# Antibody substitutions against an insect GST N-terminal domain

The target is a GST N-terminal domain-containing protein from Neoptera: MGVILYYVPEGPPSLAVMMALKHFQIDYKLVEVDFPKGEHLEEEYEKMNPQKEIPTLDDNGFFLSESTAILQYLADEYKKDDPIYPNEAKKRAVVNHRLAFNVASYYARIADYAIT

The starting Fv, with heavy (HC) and light (LC) chains each numbered sequentially, is: VH: EVQLVESGGGLVQPGGSLRLSCAASGYTISKRANNWVRQAPGKGLEWVGMIQDDYDLIRYNQKFKDRFTISVDKSKNTLYLQMNSLRAEDTAVYYCAREFSRRFSVSFDYWGQGTLVTVSS VL: DIQMTQSPSSLSASVGDRVTITCRASKTVRSFLAWYQQKPGKAPKLLIYSASRLQSGVPSRFSGSGSGTDFTLTISSLQPEDFATYYCQQGYSTALTFGQGTKVEIK

This is the structural model for those sequences.
């Protein structure tokens, strides 16, 4: 039992989710989306991600889009109260503010924790 | 054209070790997921494990956990399978295979010819 | 792990026959189902991926169908080069598994 990430190799949101999957030690598979050929626009992909964007997570039939939502879900479902997404209200509010204001800064913080 | 060539098979005693190699050409092995699959004589196919080296993603069939290790040498464009604590039931032809992970598929589009490992006293 | 069960284990057929092989998964694999052909002494060859998509270079007499747990490989008119063992494989779970194989023999 594990998750599938539908991704593109060079997409920052896809890379951020991959780093989170690795950090949380989640058993996962990668399935590449042929973005140049418009696979993300096809009906089969749209059923998982109505916005037709990449990445999409498939957690055993639970489909979730938006990389920030995926990061929050993985933290809550698999590794509650992790320093990357803490449960303490004030610390969590700071993380949520960074996600809302500057997603790039949050991706850098995920990378820092994955290295350590 | 894509080619995969396994080597390093042979006769080994129980408890021994052996490293298999899979030399790839026609693609960069570290950029794709690559798999080991084995087949005991007269038997079906059994997945051993995979590596996607660029993402440091390694998965093993739990049956082989802690005895087998998969790795890549980027400079040689070569996949390895290190097998330790070998048993008679590990006797098989070992294939390397390139993964096709697209179009709602995780399948194996290119295979090597296989290398035979015989574990016998 | 998701068990893959093929039926039949073997069959005998004549050139020109329509051959049907089934594969059942113990849990849904959605469309993550591949079919392989293997001749003695040779590596497996991919025939079908994504349950029904024909691999490049594979003759159109091969077709696949199904989704979820029940899948079928069909050879519409069996040819002499089609006598081989056929395997299904699921790619949905992180532990990839194969069916036990179906040997197609000449009658």
């Amino acid at each position: 039992m594990g998750v599938i990430l539908y991704y593109v190799p060079e997409g920052p949101p896809s890379l951020a989710v991959m780093m989170a999957l690795k950090h949380f030690q989640i058993d996962y598979k990668l399935v590449e989306v042929d973005f140049p050929k418009g696979e993300h626009l096809e009906e089969e992909y749209e059923k998982m991600n109505p916005q037709k964007e990449i990445p999409t997570l498939d957690d055993n039939g639970f489909f979730l889009s938006e990389s920030t939502a995926i990061l929050q879900y993985l933290a809550d479902e698999y590794k509650k109260d992790d320093p990357i997404y803490p449960n303490e209200a004030k610390k969590r509010a700071v993380v949520n503010h960074r996600l809302a204001f500057n997603v790039a800064s949050y991706y850098a913080r995920i990378a820092d924790y994955a290295i350590t | 054209e894509v080619q995969l060539v396994e080597s390093g098979g042979g006769l080994v005693q129980p408890g021994g070790s052996l490293r298999l190699s899979c030399a790839a050409s026609g693609y960069t092995i570290s950029k794709r997921a690559n798999n080991w699959v084995r087949q005991a004589p007269g038997k079906g196919l059994e997945w051993v494990g995979m590596i996607q080296d660029d993402y440091d993603l390694i998965r093993y069939n739990q049956k082989f956990k802690d005895r087998f290790t998969i790795s890549v040498d980027k400079s040689k464009n070569t996949l390895y399978l290190q097998m330790n604590s070998l048993r008679a039931e590990d006797t098989a032809v070992y294939y390397c295979a390139r993964e096709f992970s697209r179009r709602f598929s995780v399948s194996f589009d290119y295979w090597g010819q296989g290398t035979l490992v015989t574990v016998s006293s | 792990d998701i068990q893959m069960t093929q039926s039949p284990s073997s069959l005998s057929a004549s050139v020109g026959d329509r051959v049907t092989i089934t594969c059942r998964a113990s849990k849904t694999v959605r469309s993550f189902l591949a079919w392989y052909q293997q001749k003695p002494g040779k590596a497996p060859k991919l025939l079908i991926y994504s349950a029904s998509r024909l691999q490049s270079g594979v003759p159109s007499r091969f077709s696949g169908s199904g989704s979820g747990t029940d899948f079928t490989l069909t050879i519409s008119s069996l040819q002499p080069e089609d006598f081989a063992t056929y395997y299904c494989q699921q790619g949905y779970s992180t532990a990839l598994t194969f069916g036990q194989g179906t040997k197609v023999e000449i009658k």

All structures, and all verdicts on whether binding rises, falls or holds, come from computation rather than measurement.

## LC R30V

What happens when valine replaces arginine in CDR-L1?

The variant is predicted to bind worse. LC R30 forms a salt bridge with target D58, hydrogen-bonds to target Y6 and lies against target M48 and F63. Valine, short and uncharged, keeps no stable contact, which probably explains the loss. The starting design remains the incumbent.

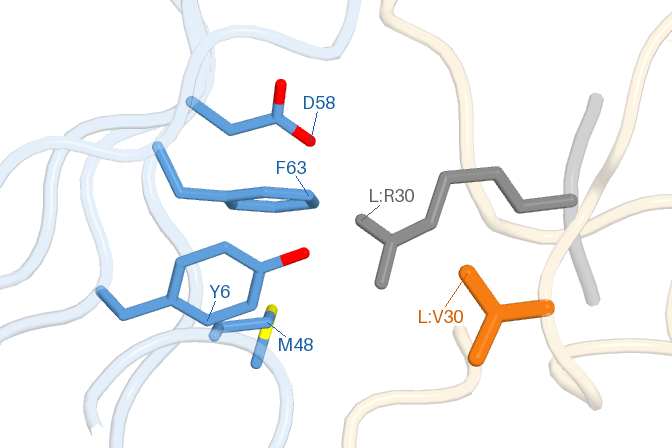
LC R30V near target Y6, M48, D58 and F63, with the old side chain gray, the new one orange and target residues blue. The close-ups each come from a single predicted structure, whose polar contacts are dashed; the text goes by what most predictions agree on, which may be fewer bonds.

## HC V106T

Does a hydroxyl at this CDR-H3 position matter?

The modelled interaction gets stronger, and the variant becomes the incumbent. Valine only rests against target K29, whereas the similarly shaped threonine also hydrogen-bonds to it. That bond seems to outweigh the one lost between the LC S93 backbone and the same lysine.

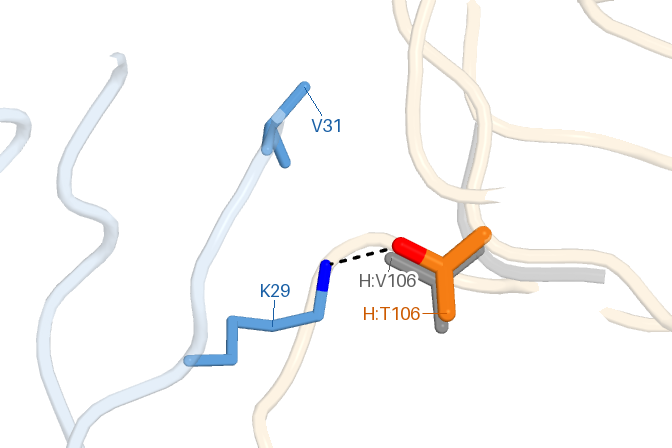
HC V106T beside target K29 and V31.

## HC D56N/R59L/F104V and LC S93R

How do substitutions across CDR-H2, CDR-H3 and CDR-L3 fare together?

Predicted binding is far weaker, and the variant is dropped. It cannot be placed reliably, so its contacts are unknown. In the incumbent, HC F104 sits against target Y6, E44, Y45 and M48, and HC R59 bonds to the target Y28 backbone, while HC D56 and LC S93 only graze the surface. Shrinking the phenylalanine may hurt, but no single cause is isolated.

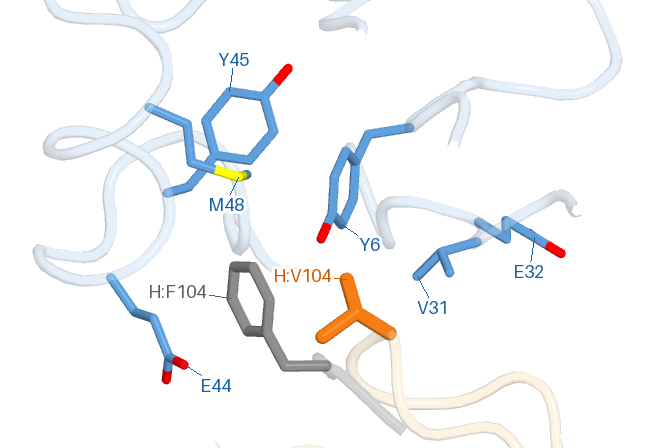
HC F104V, overlaid on the incumbent's pose, near target Y6, E44, Y45 and M48.

## HC R102P/F104G and LC S31V/Y92H

What follows from proline and glycine in CDR-H3, alongside two LC substitutions?

This variant is predicted to bind far worse and is set aside. Proline gives up the HC R102 salt bridges to target E32 and D34. Glycine loses the HC F104 packing, its backbone bonding to target K29 instead. LC H92 leaves target I4 and D58 for M1 and K29, and LC V31 makes no lasting contact. The changes together appear to shift the pose.

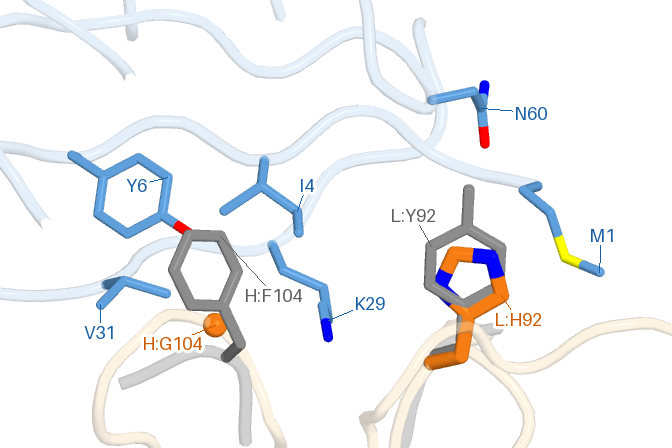
HC F104G and LC Y92H near target M1, I4, Y6 and K29, with the incumbent overlaid on the new pose.

## HC F104Y

What does adding a hydroxyl to this CDR-H3 ring do?

Predicted binding is essentially unchanged, so the incumbent stays. Tyrosine keeps the packing on target E44, Y45 and M48 and bonds to the Y45 backbone, but loses touch with target Y6. The gain and loss may cancel.

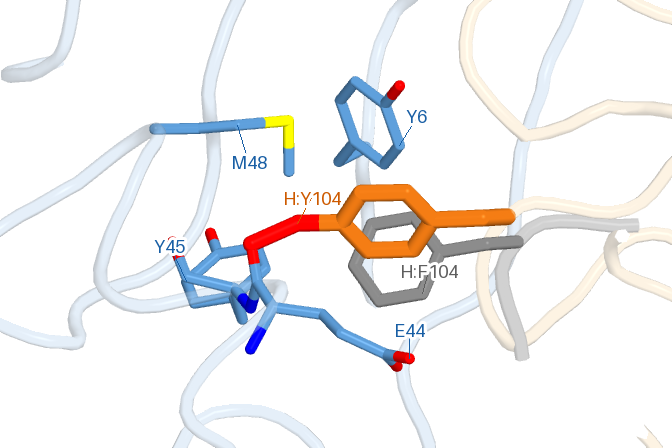
HC F104Y among target Y6, E44, Y45 and M48.

## HC R59Q/R103L and LC S93T/T94K

What comes of removing two HC arginines while altering CDR-L3?

The modelled interaction gets much weaker, and the incumbent stands. HC L103 lies against target E39, E42 and Y45 but cannot form arginine's salt bridges to the two glutamates. LC K94 pairs with target D27 yet loses threonine's packing on target G2 and D27 to K29. Either loss could matter, while HC Q59 and LC T93 behave much like their predecessors.

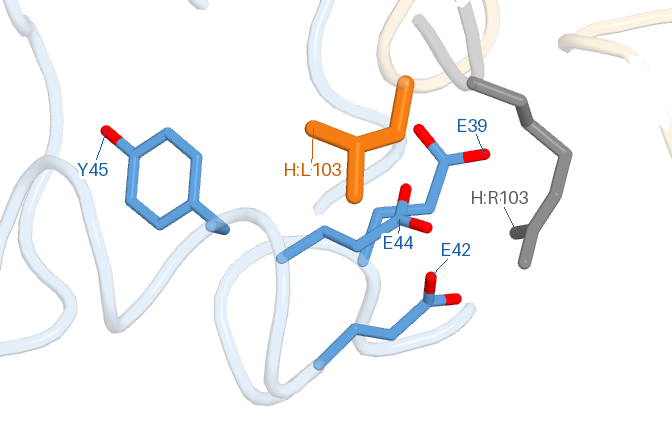
HC R103L near target E39, E42, E44 and Y45.

## HC L57Q/S105T and LC G91L/A95V

How does the design respond to glutamine in CDR-H2 and larger residues in both CDR3 loops?

Predicted binding is stronger, and the new incumbent carries all four substitutions. HC Q57 trades leucine's contact with target L30 for a hydrogen bond to target Y28. HC T105 just brushes target V31, LC L91 keeps the backbone bond to target K29, and LC V95 has no stable contact.

Elsewhere, salt bridges form from HC R32, R59 and E99 to target E32, D27 and K29 respectively, while HC R102 leaves target E32 and D34. This rearrangement may underlie the gain, which cannot be credited to one substitution.

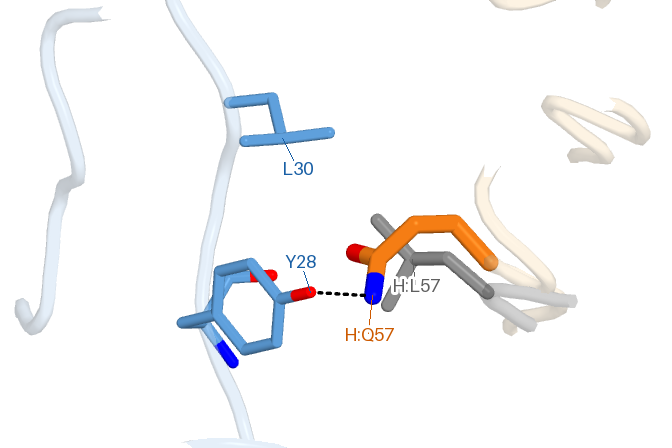
HC L57Q beside target Y28 and L30.

## HC F104Y

Does tyrosine behave differently in the new incumbent?

The variant is predicted to bind about equally well and is not adopted. It keeps the packing on target E39, E44, Y45 and M48, adding hydrogen bonds to target Y6, E39 and E42. These may merely repay the cost of taking polar groups out of water.

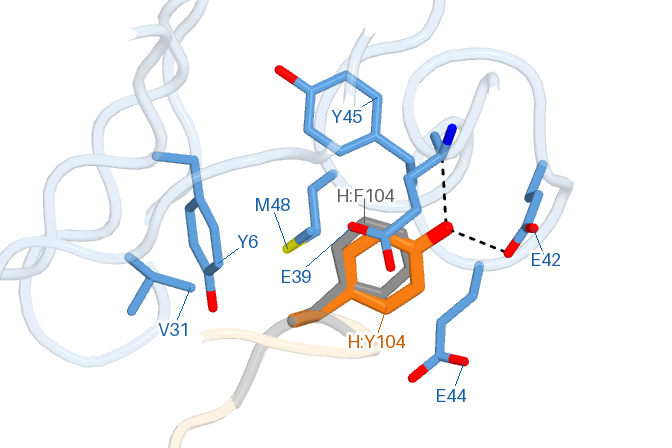
HC F104Y among target Y6, E39, E42, E44, Y45 and M48.

## LC L91I

Does side-chain branching matter here in CDR-L3?

The modelled interaction holds level, and leucine stays. Both residues bond to target K29 through their backbone, and their similar size and hydrophobicity probably make them interchangeable.

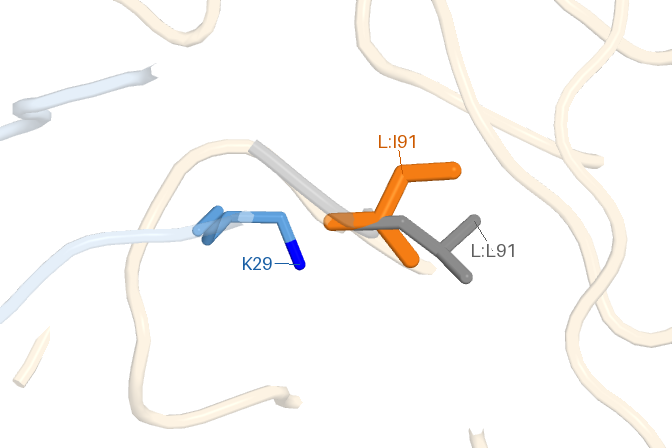
LC L91I beside target K29.

## HC R32Y/Q57L/F108L and LC R53Y

What if leucine returns to CDR-H2, with three other substitutions?

Predicted binding barely differs, leaving the incumbent in place. HC L57 regains target L30 but loses the hydrogen bond to target Y28, and HC Y32 forfeits the salt bridge to target E32. HC L108 and LC Y53 make no stable contact. A new bond from LC Y92 to target D58 may help compensate.

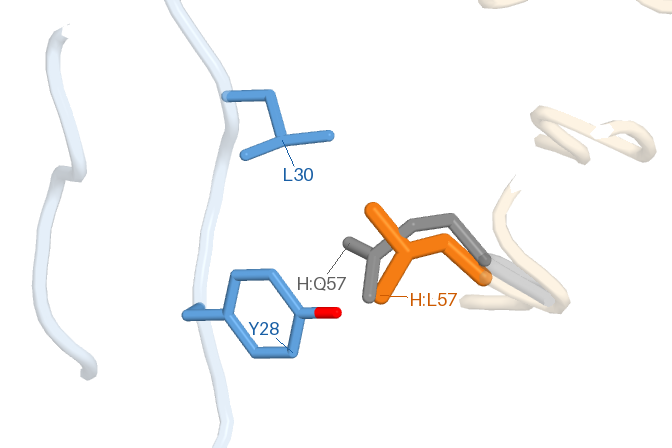
HC Q57L beside target Y28 and L30.

## LC L91E

What does a negative charge do at this CDR-L3 position?

The variant is predicted to bind far worse and is discarded. The backbone bond to target K29 persists, but glutamate forms no salt bridge with it, and the HC R32 and D56 bridges to target E32 and K22 disappear. An unpaired charge may be costly where glycine, leucine and isoleucine are accommodated.

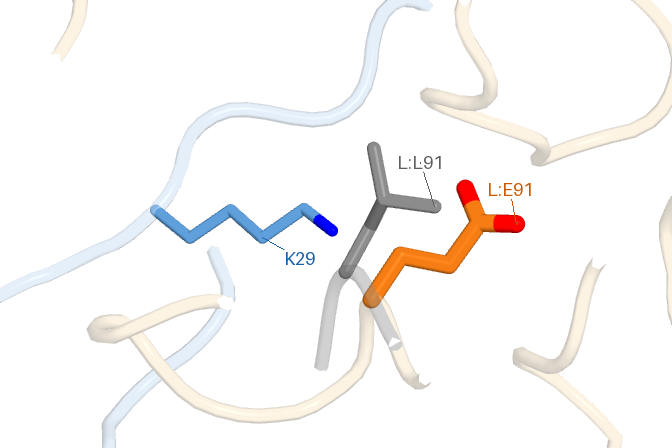
LC L91E beside target K29.

## HC S101A

How much does this CDR-H3 hydroxyl contribute?

Predicted binding stays about the same, as does the incumbent. Alanine loses serine's hydrogen bond to the target E32 backbone but still fits against target V31 and E32, suggesting that fit matters more than the bond.

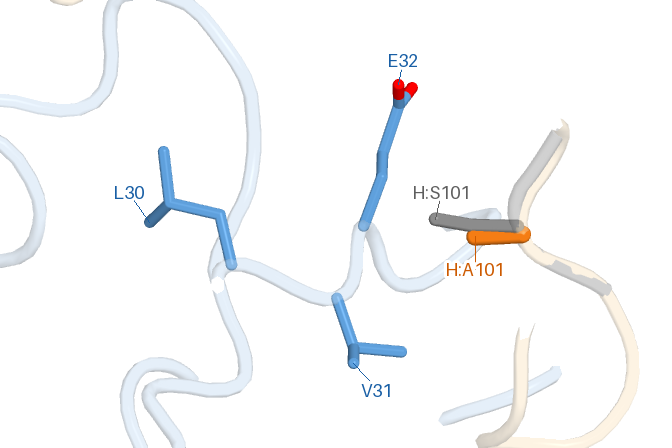
HC S101A near target L30, V31 and E32.

## HC R59W

What happens with tryptophan in place of this CDR-H2 arginine?

The modelled interaction is comparable, and arginine is retained. Its salt bridge to target D27 and bond to the target Y28 backbone give way to ring packing on D27. HC Q57 now bonds to that backbone, perhaps filling the gap.

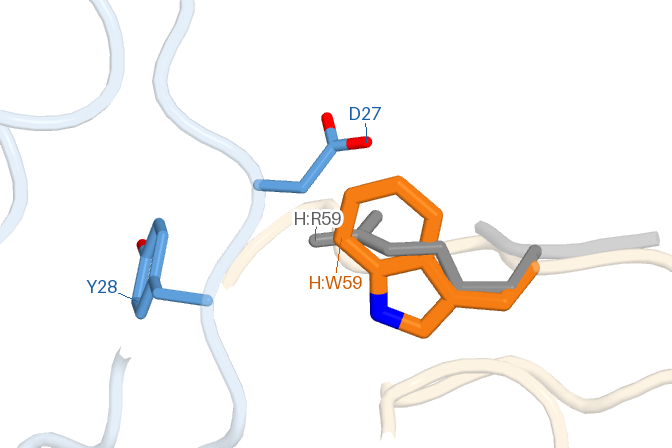
HC R59W beside target D27 and Y28.

## HC T106Y

How does a larger hydroxyl-bearing residue fare here in CDR-H3?

Predicted binding is weaker, so threonine stays. Tyrosine lies against target K29 and V31 without hydrogen-bonding to the lysine, and LC F32 also loses contact with K29. The ring probably crowds the site and holds its hydroxyl too far out.

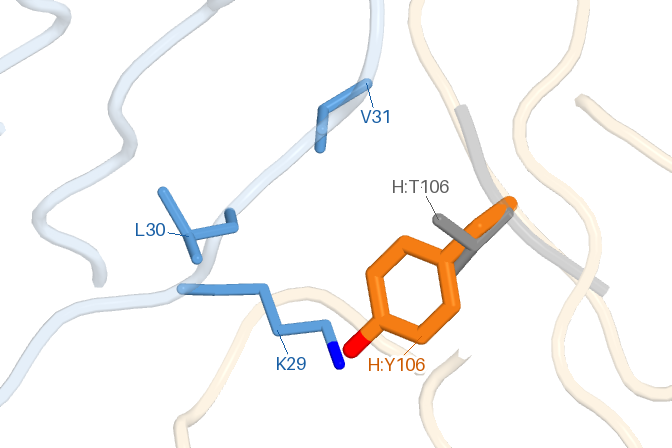
HC T106Y near target K29, L30 and V31.

## HC Y55N/E99A and LC F32I/R53S

What results from replacing two aromatic and two charged residues?

The variant is predicted to bind much worse and is dropped, with no dependable pose to inspect. It removes the HC Y55 ring from target Y7, M18 and L30, the LC F32 ring from target I4, K29 and V31, and the HC E99 salt bridge to target K29. LC R53 only skims target E44 in the incumbent. The individual costs cannot be separated.

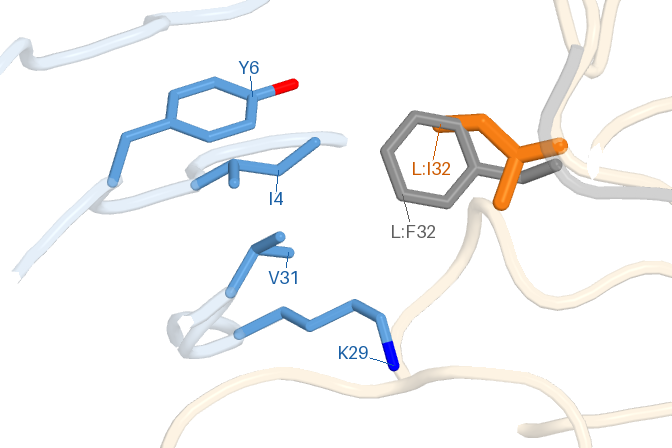
LC F32I, overlaid on the incumbent's pose, near target I4, Y6, K29 and V31.

## HC Y55N/D56E/R102Q/F104L

What does HC Y55N do in different company?

Predicted binding is roughly unchanged, and the incumbent remains. HC N55 loses target Y7 but still touches target M18 and L30. HC E56 preserves the salt bridge to target K22, and HC Q102, like arginine, only grazes target E39. HC L104 packs against target V33, E44 and Y45. Neither ring seems essential, so Y55N alone is unlikely to explain the previous variant's decline.

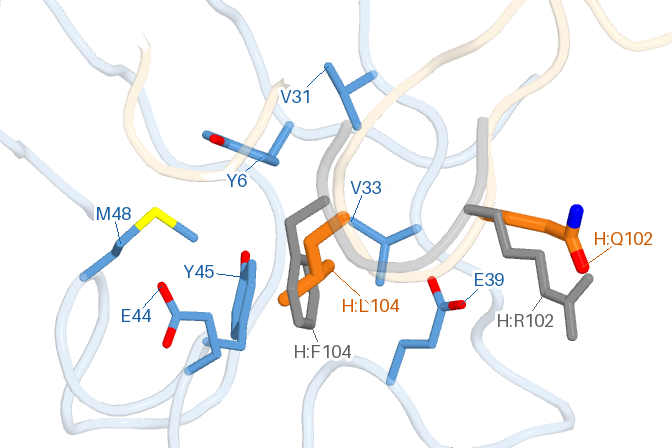
HC F104L/R102Q near target V33, E39, E44, Y45 and M48.

## HC R32T/D56P/S101G/F104Y

How does HC F104Y fare with a substitution in each HC loop?

The modelled interaction gets weaker, and the variant is not kept. HC T32 and P56 lose the salt bridges to target E32 and K22, and HC G101 loses serine's packing and hydrogen bond. HC Y104 keeps the ring's packing and was neutral alone, so the other three probably account for the decline.

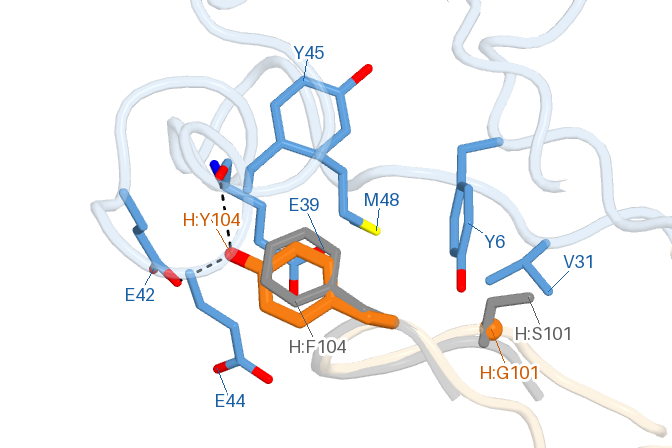
HC F104Y/S101G near target V31, E39, E42, E44, Y45 and M48.

## What this target wants from a binder

The best design carries HC L57Q/S105T/V106T and LC G91L/A95V. It is predicted to bind better than the start, with moderate confidence in its interface.

Its sequence is: VH: EVQLVESGGGLVQPGGSLRLSCAASGYTISKRANNWVRQAPGKGLEWVGMIQDDYDQIRYNQKFKDRFTISVDKSKNTLYLQMNSLRAEDTAVYYCAREFSRRFTTSFDYWGQGTLVTVSS VL: DIQMTQSPSSLSASVGDRVTITCRASKTVRSFLAWYQQKPGKAPKLLIYSASRLQSGVPSRFSGSGSGTDFTLTISSLQPEDFATYYCQQLYSTVLTFGQGTKVEIK

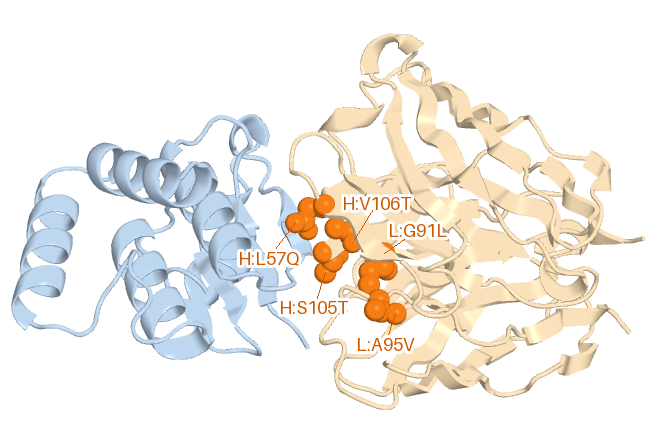
The final complex, with the target pale blue, the binder pale orange and side chains that differ from the start as orange spheres.

The predictions favor surrounding target K29 with a small hydrogen-bonding side chain at HC 106, an acid at HC 99, a ring at LC 32 and the backbone of an uncharged residue at LC 91. Of these, only HC 106 and LC 91 were varied alone. Arginine is favored over valine at LC 30, facing target D58.

Near target E44 and Y45, the predictions favor a sizeable hydrophobic residue at HC 104: phenylalanine, tyrosine or, in one combination, leucine. Evidence from combined substitutions also supports arginine at HC 103 for target E42, an acid at HC 56 for target K22, and threonine at LC 94 against target D27 to K29. HC 55, 57, 59 and 101 appear more permissive.

The modelled results argue against glutamate at LC 91, tyrosine at HC 106 and stripping several contacts at once. Extra hydrogen bonds do not guarantee stronger predicted binding.